# Side-chain swaps in a minibinder against a homing endonuclease domain protein

The target is a LAGLIDADG homing endonuclease domain-containing protein from Alphaproteobacteria.

Target sequence: MSISLKGPHALSFDALQRVLPKGRTGIFALGYVDSDGRFRVQSVGRDDYDVRARLSELIGSSTMFKFAVMPGSREAFEEECALFHQLRPPSTIIHPVRPRGTNWQCPHCLQLSL

Starting binder, the first template: NELKKIIEILEERREIIQQYMLELQKKGGEDFFKSPNGLILLIIFHIIDHRLRQLKYELKEEEQQ

Predicted starting complex, target first:
């Protein structure tokens, strides 16, 4: 089940410091706000260790972001998969990668492989 | 080691693309994101970034062994 993303916020150091604590697992969507005021998703992702630091590395790849802090890496992987399949982001063409050493499966790919 | 060298090269290339996209966004704003060149650059950026994430996971695992 998809979790609601918070935002949009400007993808900048200032906004990241205001809205995201350090050292949290999280998911995100990057994009822009169009002339109608709607957030348009360009890419999605996650970070298992520090989503604030991860988003800082992505400054310049979009103007705006939405995010959710996740309780752990499994939840983040599964929600990243949900975002990827559901939103079909135009700049994220490679399926999310599970953390090494896990046997976790994308819930949506299993449906297709049957 | 070799893995660290590959990561450094890819980080440099990602940064070059990132700085170029920042310059184009200053000039074009939303139009950058709608253009074919903007989309191609974003795809290349995210491919390099995806590979970097994989390699950094591998490096972390090697250093923890």
């Amino acid at each position: 089940m998809s979790i609601s993303l918070k935002g949009p916020h400007a993808l900048s150091f200032d906004a990241l410091q205001r809205v995201l604590p350090k050292g949290r697992t999280g998911i995100f969507a990057l994009g822009y706000v169009d002339s109608d005021g709607r957030f348009r998703v360009q890419s999605v992702g996650r970070d298992d260790y520090d989503v604030r630091a991860r988003l800082s590395e992505l400054i310049g790849s979009s103007t705006m972001f939405k995010f959710a802090v996740m309780p752990g890496s499994r939840e983040a992987f599964e929600e990243e998969c949900a975002l990827f399949h559901q939103l079909r982001p135009p700049s994220t063409i490679i399926h999310p990668v599970r953390p090494r050493g896990t046997n976790w499966q994308c819930p949506h790919c299993l449906q297709l492989s049957l | 080691n070799e893995l660290k060298k590959i990561i450094e090269i890819l980080e440099e290339r990602r940064e070059i693309i990132q700085q170029y996209m920042l310059e184009l966004q200053k000039k074009g704003g939303e139009d950058f994101f709608k253009s074919p060149n903007g989309l191609i650059l974003l795809i290349i950026f995210h491919i390099i970034d995806h590979r970097l994430r994989q390699l950094k996971y591998e490096l972390k695992e090697e250093e923890q062994q």

All structures and binding outcomes here are model predictions, not measurements.

## Trial 1: E30A, F45V, E61D

If E30A, F45V and E61D are introduced, predicted binding stays about the same. The binder's Ala30 and Val45 only graze the target, giving up packing on its Tyr32, Leu58 and Ser61, while Asp61 keeps the salt bridge to target Arg100. New contacts from binder Gln18 and Leu42 may compensate. The template stands.

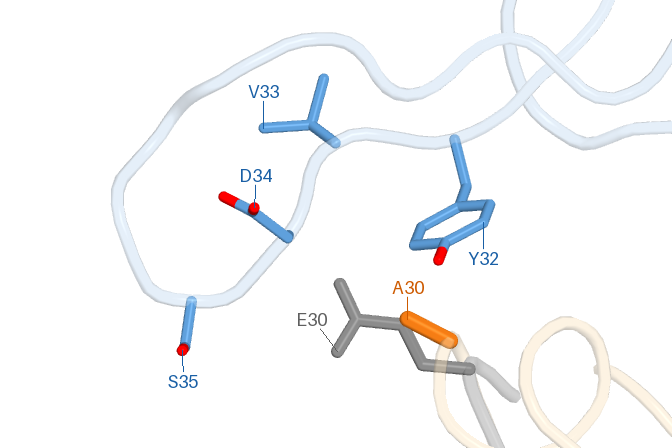
E30A beside target Tyr32 and Val33, with the old side chain gray, the new one orange and target residues blue. Throughout, dashed lines are the polar contacts of just the one model drawn; a bond that most other predictions lack is treated as absent in the text.

## Trial 2: R14F, R53E

In silico, R14F with R53E should lower affinity. In the template, binder Arg14 pairs with target Glu57, and binder Arg53 hydrogen-bonds to the backbone of target Arg46. The variant has no reliable pose, so the cause is uncertain, and both swaps are dropped.

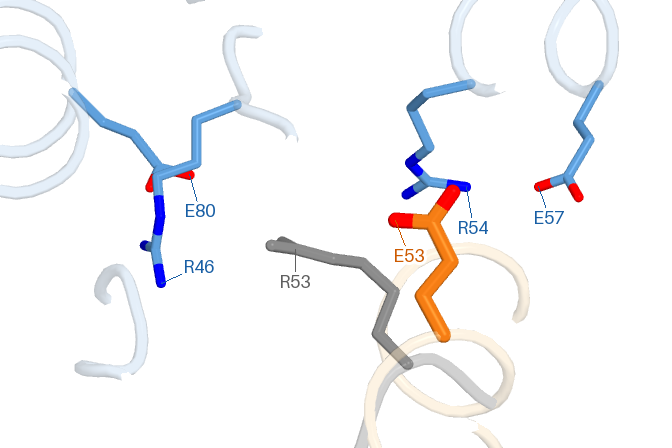
R53E, laid onto the template's pose, near target Arg46 and Arg54.

## Trial 3: F33E, E61N

The F33E, E61N variant is predicted to bind about as well as the template. The binder's loop residue Phe33 covers target Tyr32, Gln42 and Ser61 through Thr63. Glu33 covers less but hydrogen-bonds to Gln42 and Thr63, perhaps making up the difference. Binder Asn61 loses the salt bridge to target Arg100. Neither swap is kept.

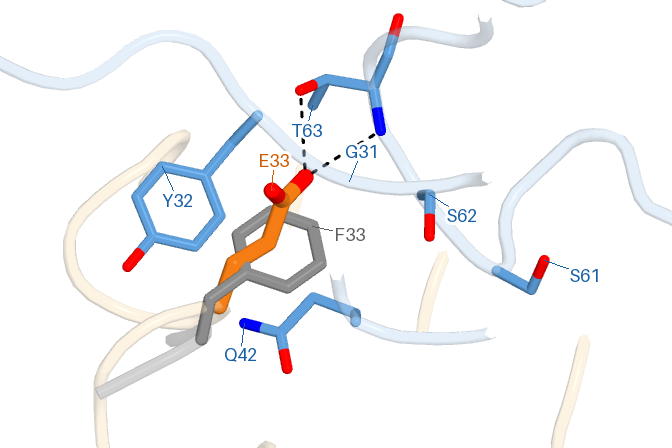
F33E among target Tyr32, Gln42 and Thr63.

## Trial 4: L22I, L42P

With L22I and L42P, modelled binding improves. In the binder's first helix, Ile22 packs on target Gly60 as leucine did. In the second, Pro42 merely brushes target Ser61, where leucine packed. Binder Tyr57 gains contact with target Arg100, but other contacts vanish, leaving the gain unexplained. This variant becomes the template.

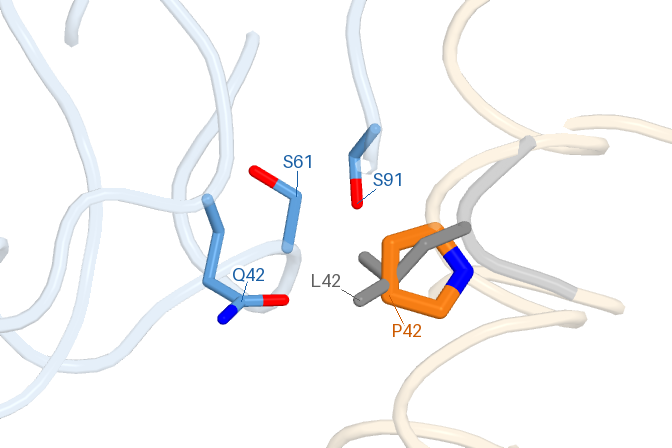
L42P near target Gln42, Ser61 and Ser91.

## Trial 5: F45V, R53Q

In silico, F45V with R53Q should leave affinity about unchanged. Binder Val45 again gives up packing on target Leu58 and Ser61. Binder Gln53 loses packing on target Arg54 but also removes a positive charge beside it, so the effects may cancel. The template stays.

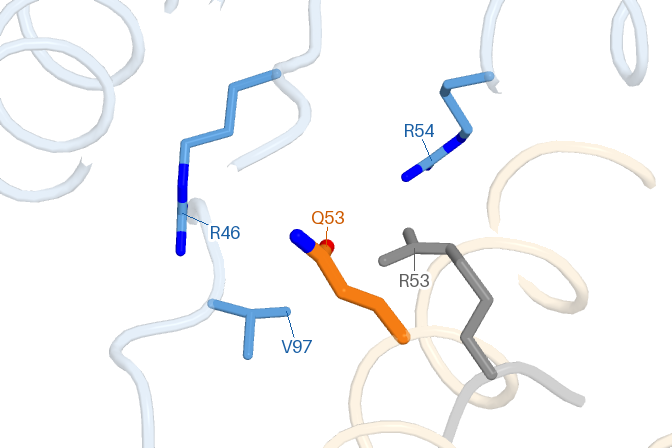
R53Q near target Arg46, Arg54 and Val97.

## Trial 6: Q18Y, I22S

The Q18Y, I22S variant is a far worse predicted binder than the template and is discarded. No dependable pose emerges. Tyrosine may be unable to reproduce binder Gln18's hydrogen bonds to the backbone of target Glu57 and Ile59, and serine offers target Gly60 less surface than Ile22.

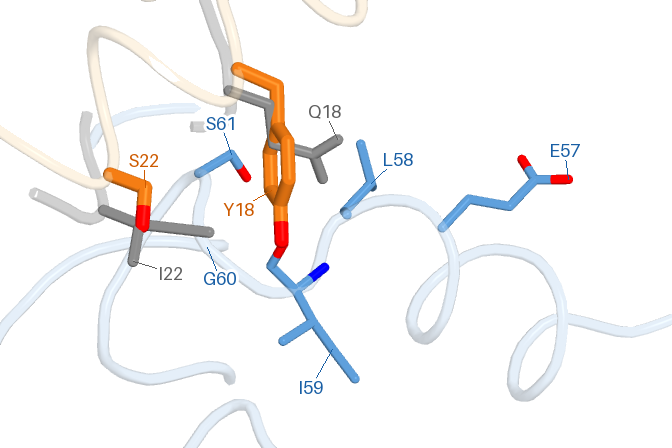
Q18Y and I22S along target Glu57 through Ser61.

## Trial 7: I22T, P42K

If I22T and P42K are introduced, predicted binding weakens. Binder Thr22 trades packing on target Gly60 for a hydrogen bond to its backbone. Binder Lys42 reaches target Gln42 and the Ser61 backbone. These polar contacts may not repay the cost of shedding water, and the template remains.

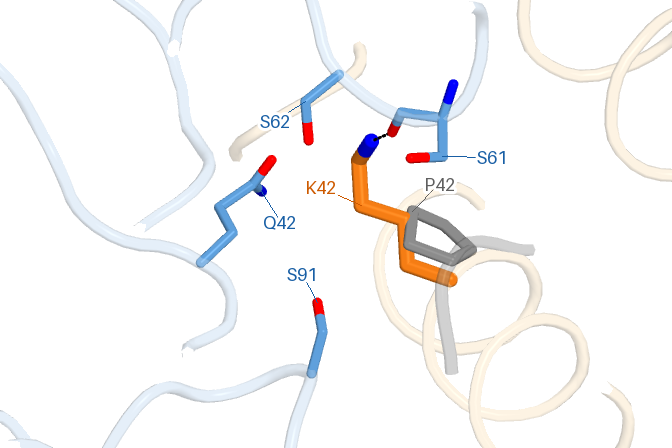
P42K beside target Gln42 and Ser61.

## Trial 8: F45L, Y57F

In silico, F45L with Y57F should reduce affinity. Binder Leu45 keeps target Ser61 but loses Leu58, while binder Phe57 still lies against target Arg100. Val45 lost more in variants that held level, so the contacts give no clear explanation. Both swaps are set aside.

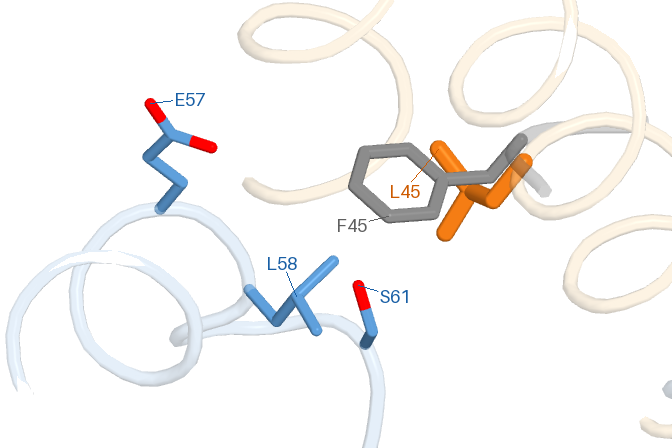
F45L facing target Leu58 and Ser61.

## Trial 9: E11S, E30A, K34Q

The E11S, E30A, K34Q variant is a better predicted binder and becomes the template. Binder position 11 has no steady target contact before or after. In the binder's loop, Ala30 gives up contacts with target Asp34 and Ser35, and Gln34 newly grazes target Tyr32. Removing a glutamate beside Asp34 may ease repulsion, although E30A brought no net gain with its trial 1 partners.

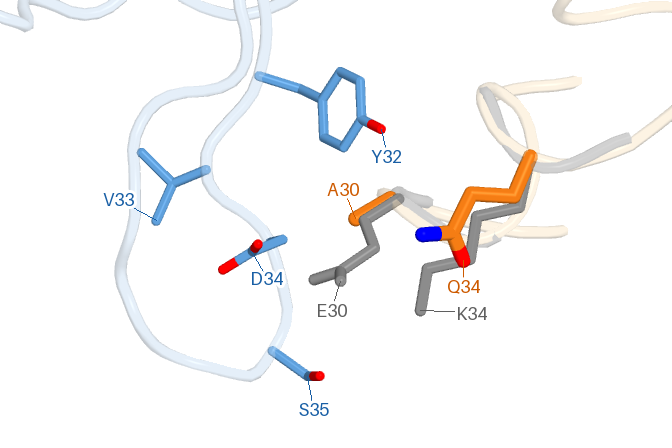
E30A and K34Q beside target Tyr32 through Ser35.

## Trial 10: P42K, I43E

With P42K and I43E, modelled binding weakens sharply. Binder Lys42 hydrogen-bonds to target Gln42, but Glu43 loses isoleucine's packing on target Ser91, and binder Ile22 leaves target Gly60. Two new charges may be costly on this uncharged patch. Neither is kept.

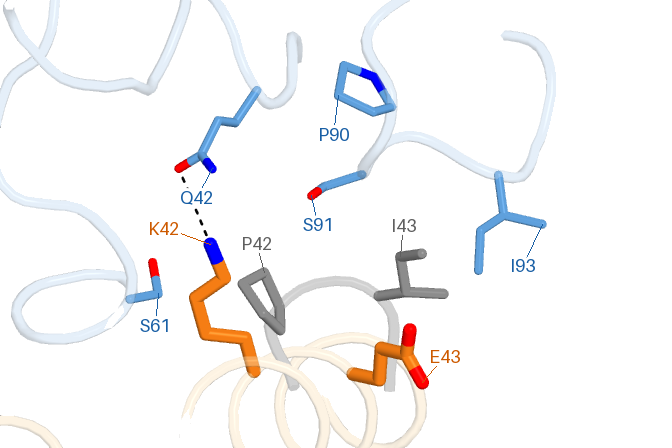
P42K and I43E near target Gln42 and Ser91.

## Trial 11: Q18D, M21R, D49E

In silico, Q18D, M21R and D49E together should lower affinity greatly, and no trustworthy pose is found. Aspartate lacks the amide with which binder Gln18 can donate hydrogen bonds to target backbone. Arginine puts a charge where binder Met21 packed on target Ser61, and glutamate lengthens the binder side chain paired with target Arg54. Any could contribute, and all are dropped.

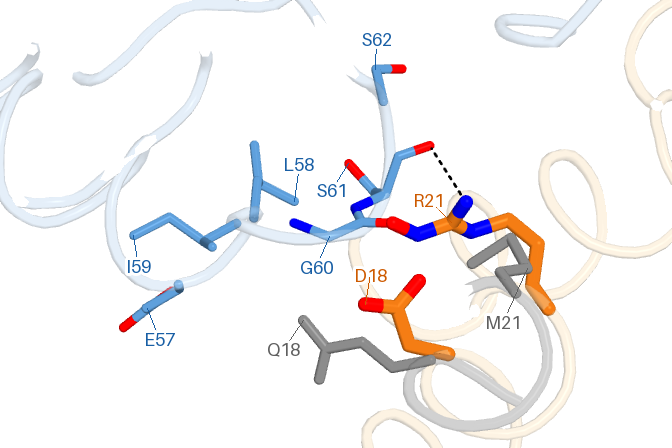
Q18D and M21R along target Glu57 through Ser62.

## Trial 12: F45H, Y57R

The F45H, Y57R variant is predicted to bind far worse than the template, which stays. Binder His45 makes only slight contact with target Leu58 and Ser61, where a polar ring may fit poorly. Binder Arg57 loses tyrosine's packing on target Arg100 and may be repelled by it.

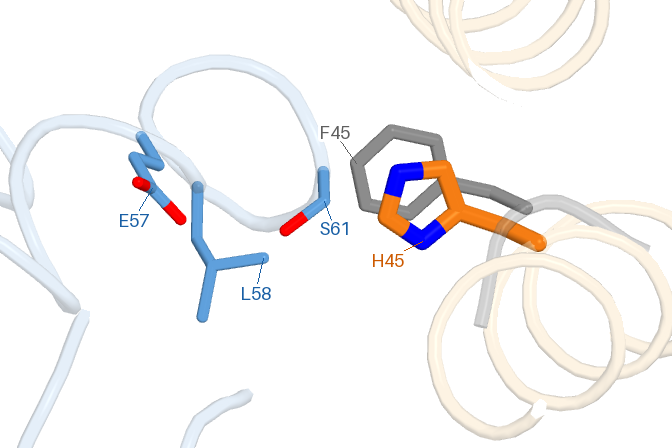
F45H near target Leu58 and Ser61.

## Trial 13: R14Y, H46N

If R14Y and H46N are introduced, computed binding falls steeply. Binder Tyr14 keeps the hydrogen bond to the backbone of target Glu57 but has no charge to complement its side chain. Binder Asn46 trades histidine's packing on target Ser43 for a hydrogen bond to the Ser91 backbone. Either change may matter, and the template is retained.

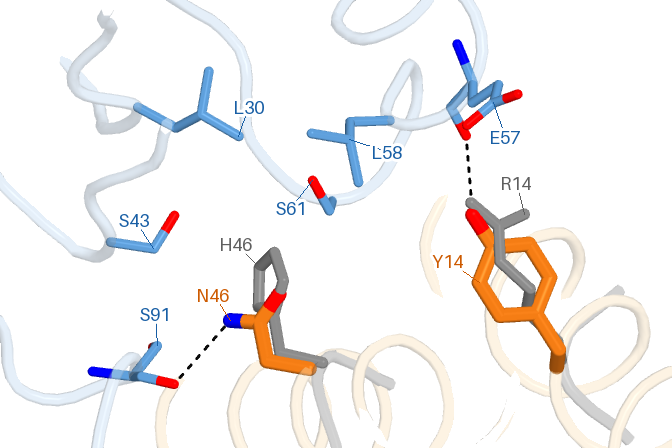
R14Y and H46N with target Ser43, Glu57 and Ser91.

## Trial 14: I22R, F33D

In silico, I22R with F33D should cut affinity severely. Binder Arg22 still packs on target Gly60 and adds a hydrogen bond to the Ile59 backbone. Of phenylalanine's broad footprint, binder Asp33 retains only target Tyr32, perhaps being too short for the hydrogen bonds Glu33 made. Both swaps are discarded.

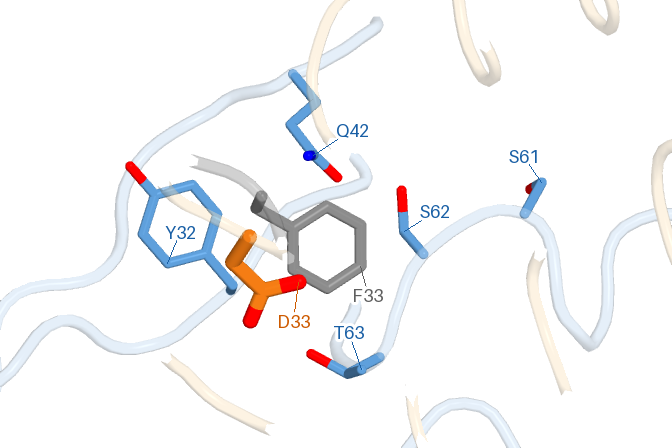
F33D near target Tyr32, Gln42 and Thr63.

## Trial 15: R51I, Y57A

The R51I, Y57A variant is a better predicted binder than the template and replaces it. Binder position 51 has no steady target contact either way. Binder Ala57 still packs on target Arg100, and binder Glu61 regains its salt bridge there. The smaller side chain may make room for that pairing, though R51I could also contribute.

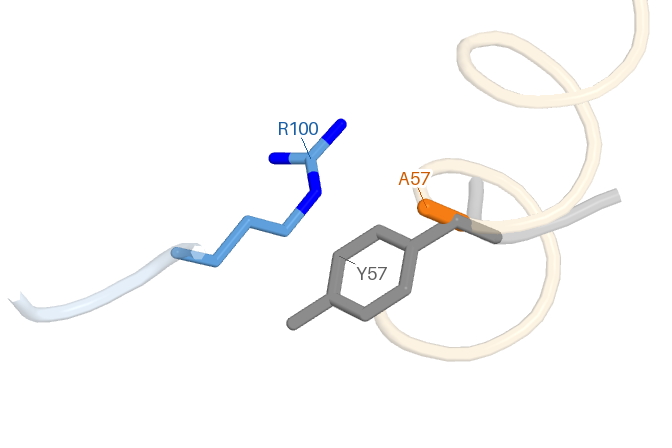
Y57A against target Arg100.

## Trial 16: E15K, Q25G, I47T

With E15K, Q25G and I47T, predicted binding is much weaker. Binder position 15 stays out of steady contact. Binder Gly25 loses glutamine's hydrogen bond to the backbone of target Gly60 and may loosen the first helix. Binder Thr47 only skims target Ile93, a greasy surface likely better matched by isoleucine. The template stands.

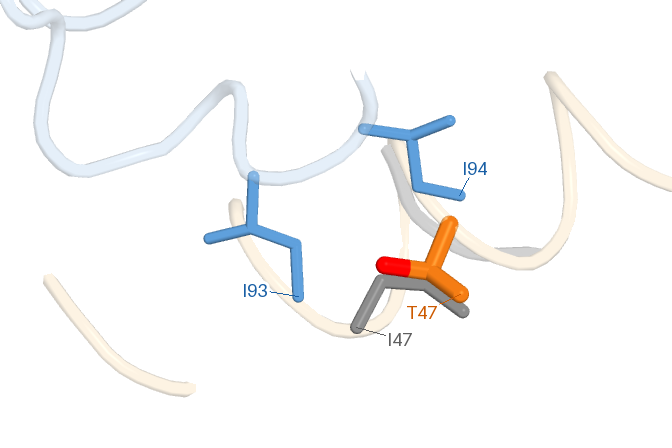
I47T near target Ile93 and Ile94.

## Trial 17: F33L, P42K, F45L

In silico, F33L, P42K and F45L together should lower affinity substantially. Binder Leu33 stops packing on target Tyr32 and Thr63, and binder Leu45 hardly reaches target Leu58 and Ser61. Binder Lys42 hydrogen-bonds to target Gln42 and Ser61, apparently without offsetting the losses. None is kept.

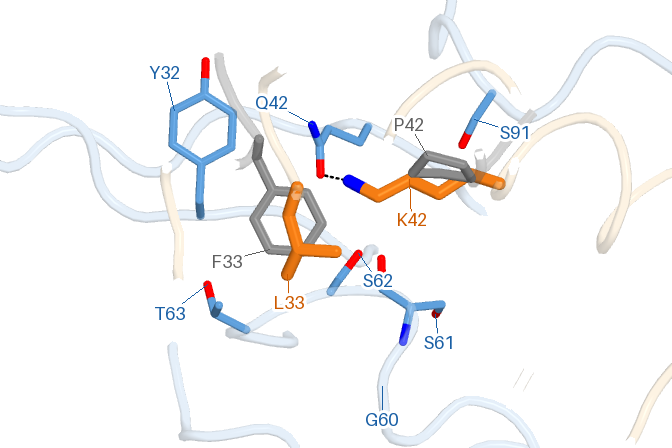
F33L and P42K among target Tyr32, Gln42, Ser61 and Ser91.

## The best design

The trial 15 variant is best overall, carrying E11S, L22I, E30A, K34Q, L42P, R51I and Y57A. It is predicted to bind far better than the starting design, with a confidently modelled interface.

Final sequence: NELKKIIEILSERREIIQQYMIELQKKGGADFFQSPNGLILPIIFHIIDHILRQLKAELKEEEQQ

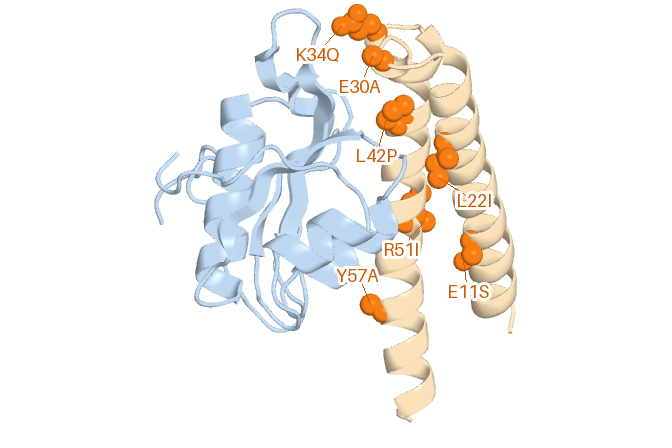
The final complex, with the target pale blue, the binder pale orange and side chains that differ from the start as orange spheres.

## What this target wants

Because swaps always come in groups, single-position preferences are inferences. Along the target's Glu57 to Ser61 stretch, the predictions favor hydrogen-bond donors to the backbone from binder Arg14, Gln18 and Gln25, with nonpolar packing from Met21 and Ile22. Binder Phe33 spans the target's Tyr32 to Thr63 patch, where glutamate is also tolerated. Binder Phe45 covers target Leu58 and Ser61, though valine can substitute.

On the binder's second helix, the predictions favor Pro42, nonpolar Ile43 and Ile47 against target Ser91 and Ile93, and His46 and His50 against target Ser43 and Ile94. Target Arg54 and Arg100 pair with the binder's acidic Asp49 and Glu61, with a small Ala57 beside Arg100.

The binder changes to avoid are those found only in variants with weaker predicted binding: lysine at 42, aromatics at 14, replacement of Gln18, polar or charged residues at 21, 22, 43 or 47, glycine at 25, aspartate or leucine at 33, leucine or histidine at 45, asparagine at 46 and arginine at 57. Several of these variants add hydrogen bonds while giving up packing, a trade the predictions seldom reward.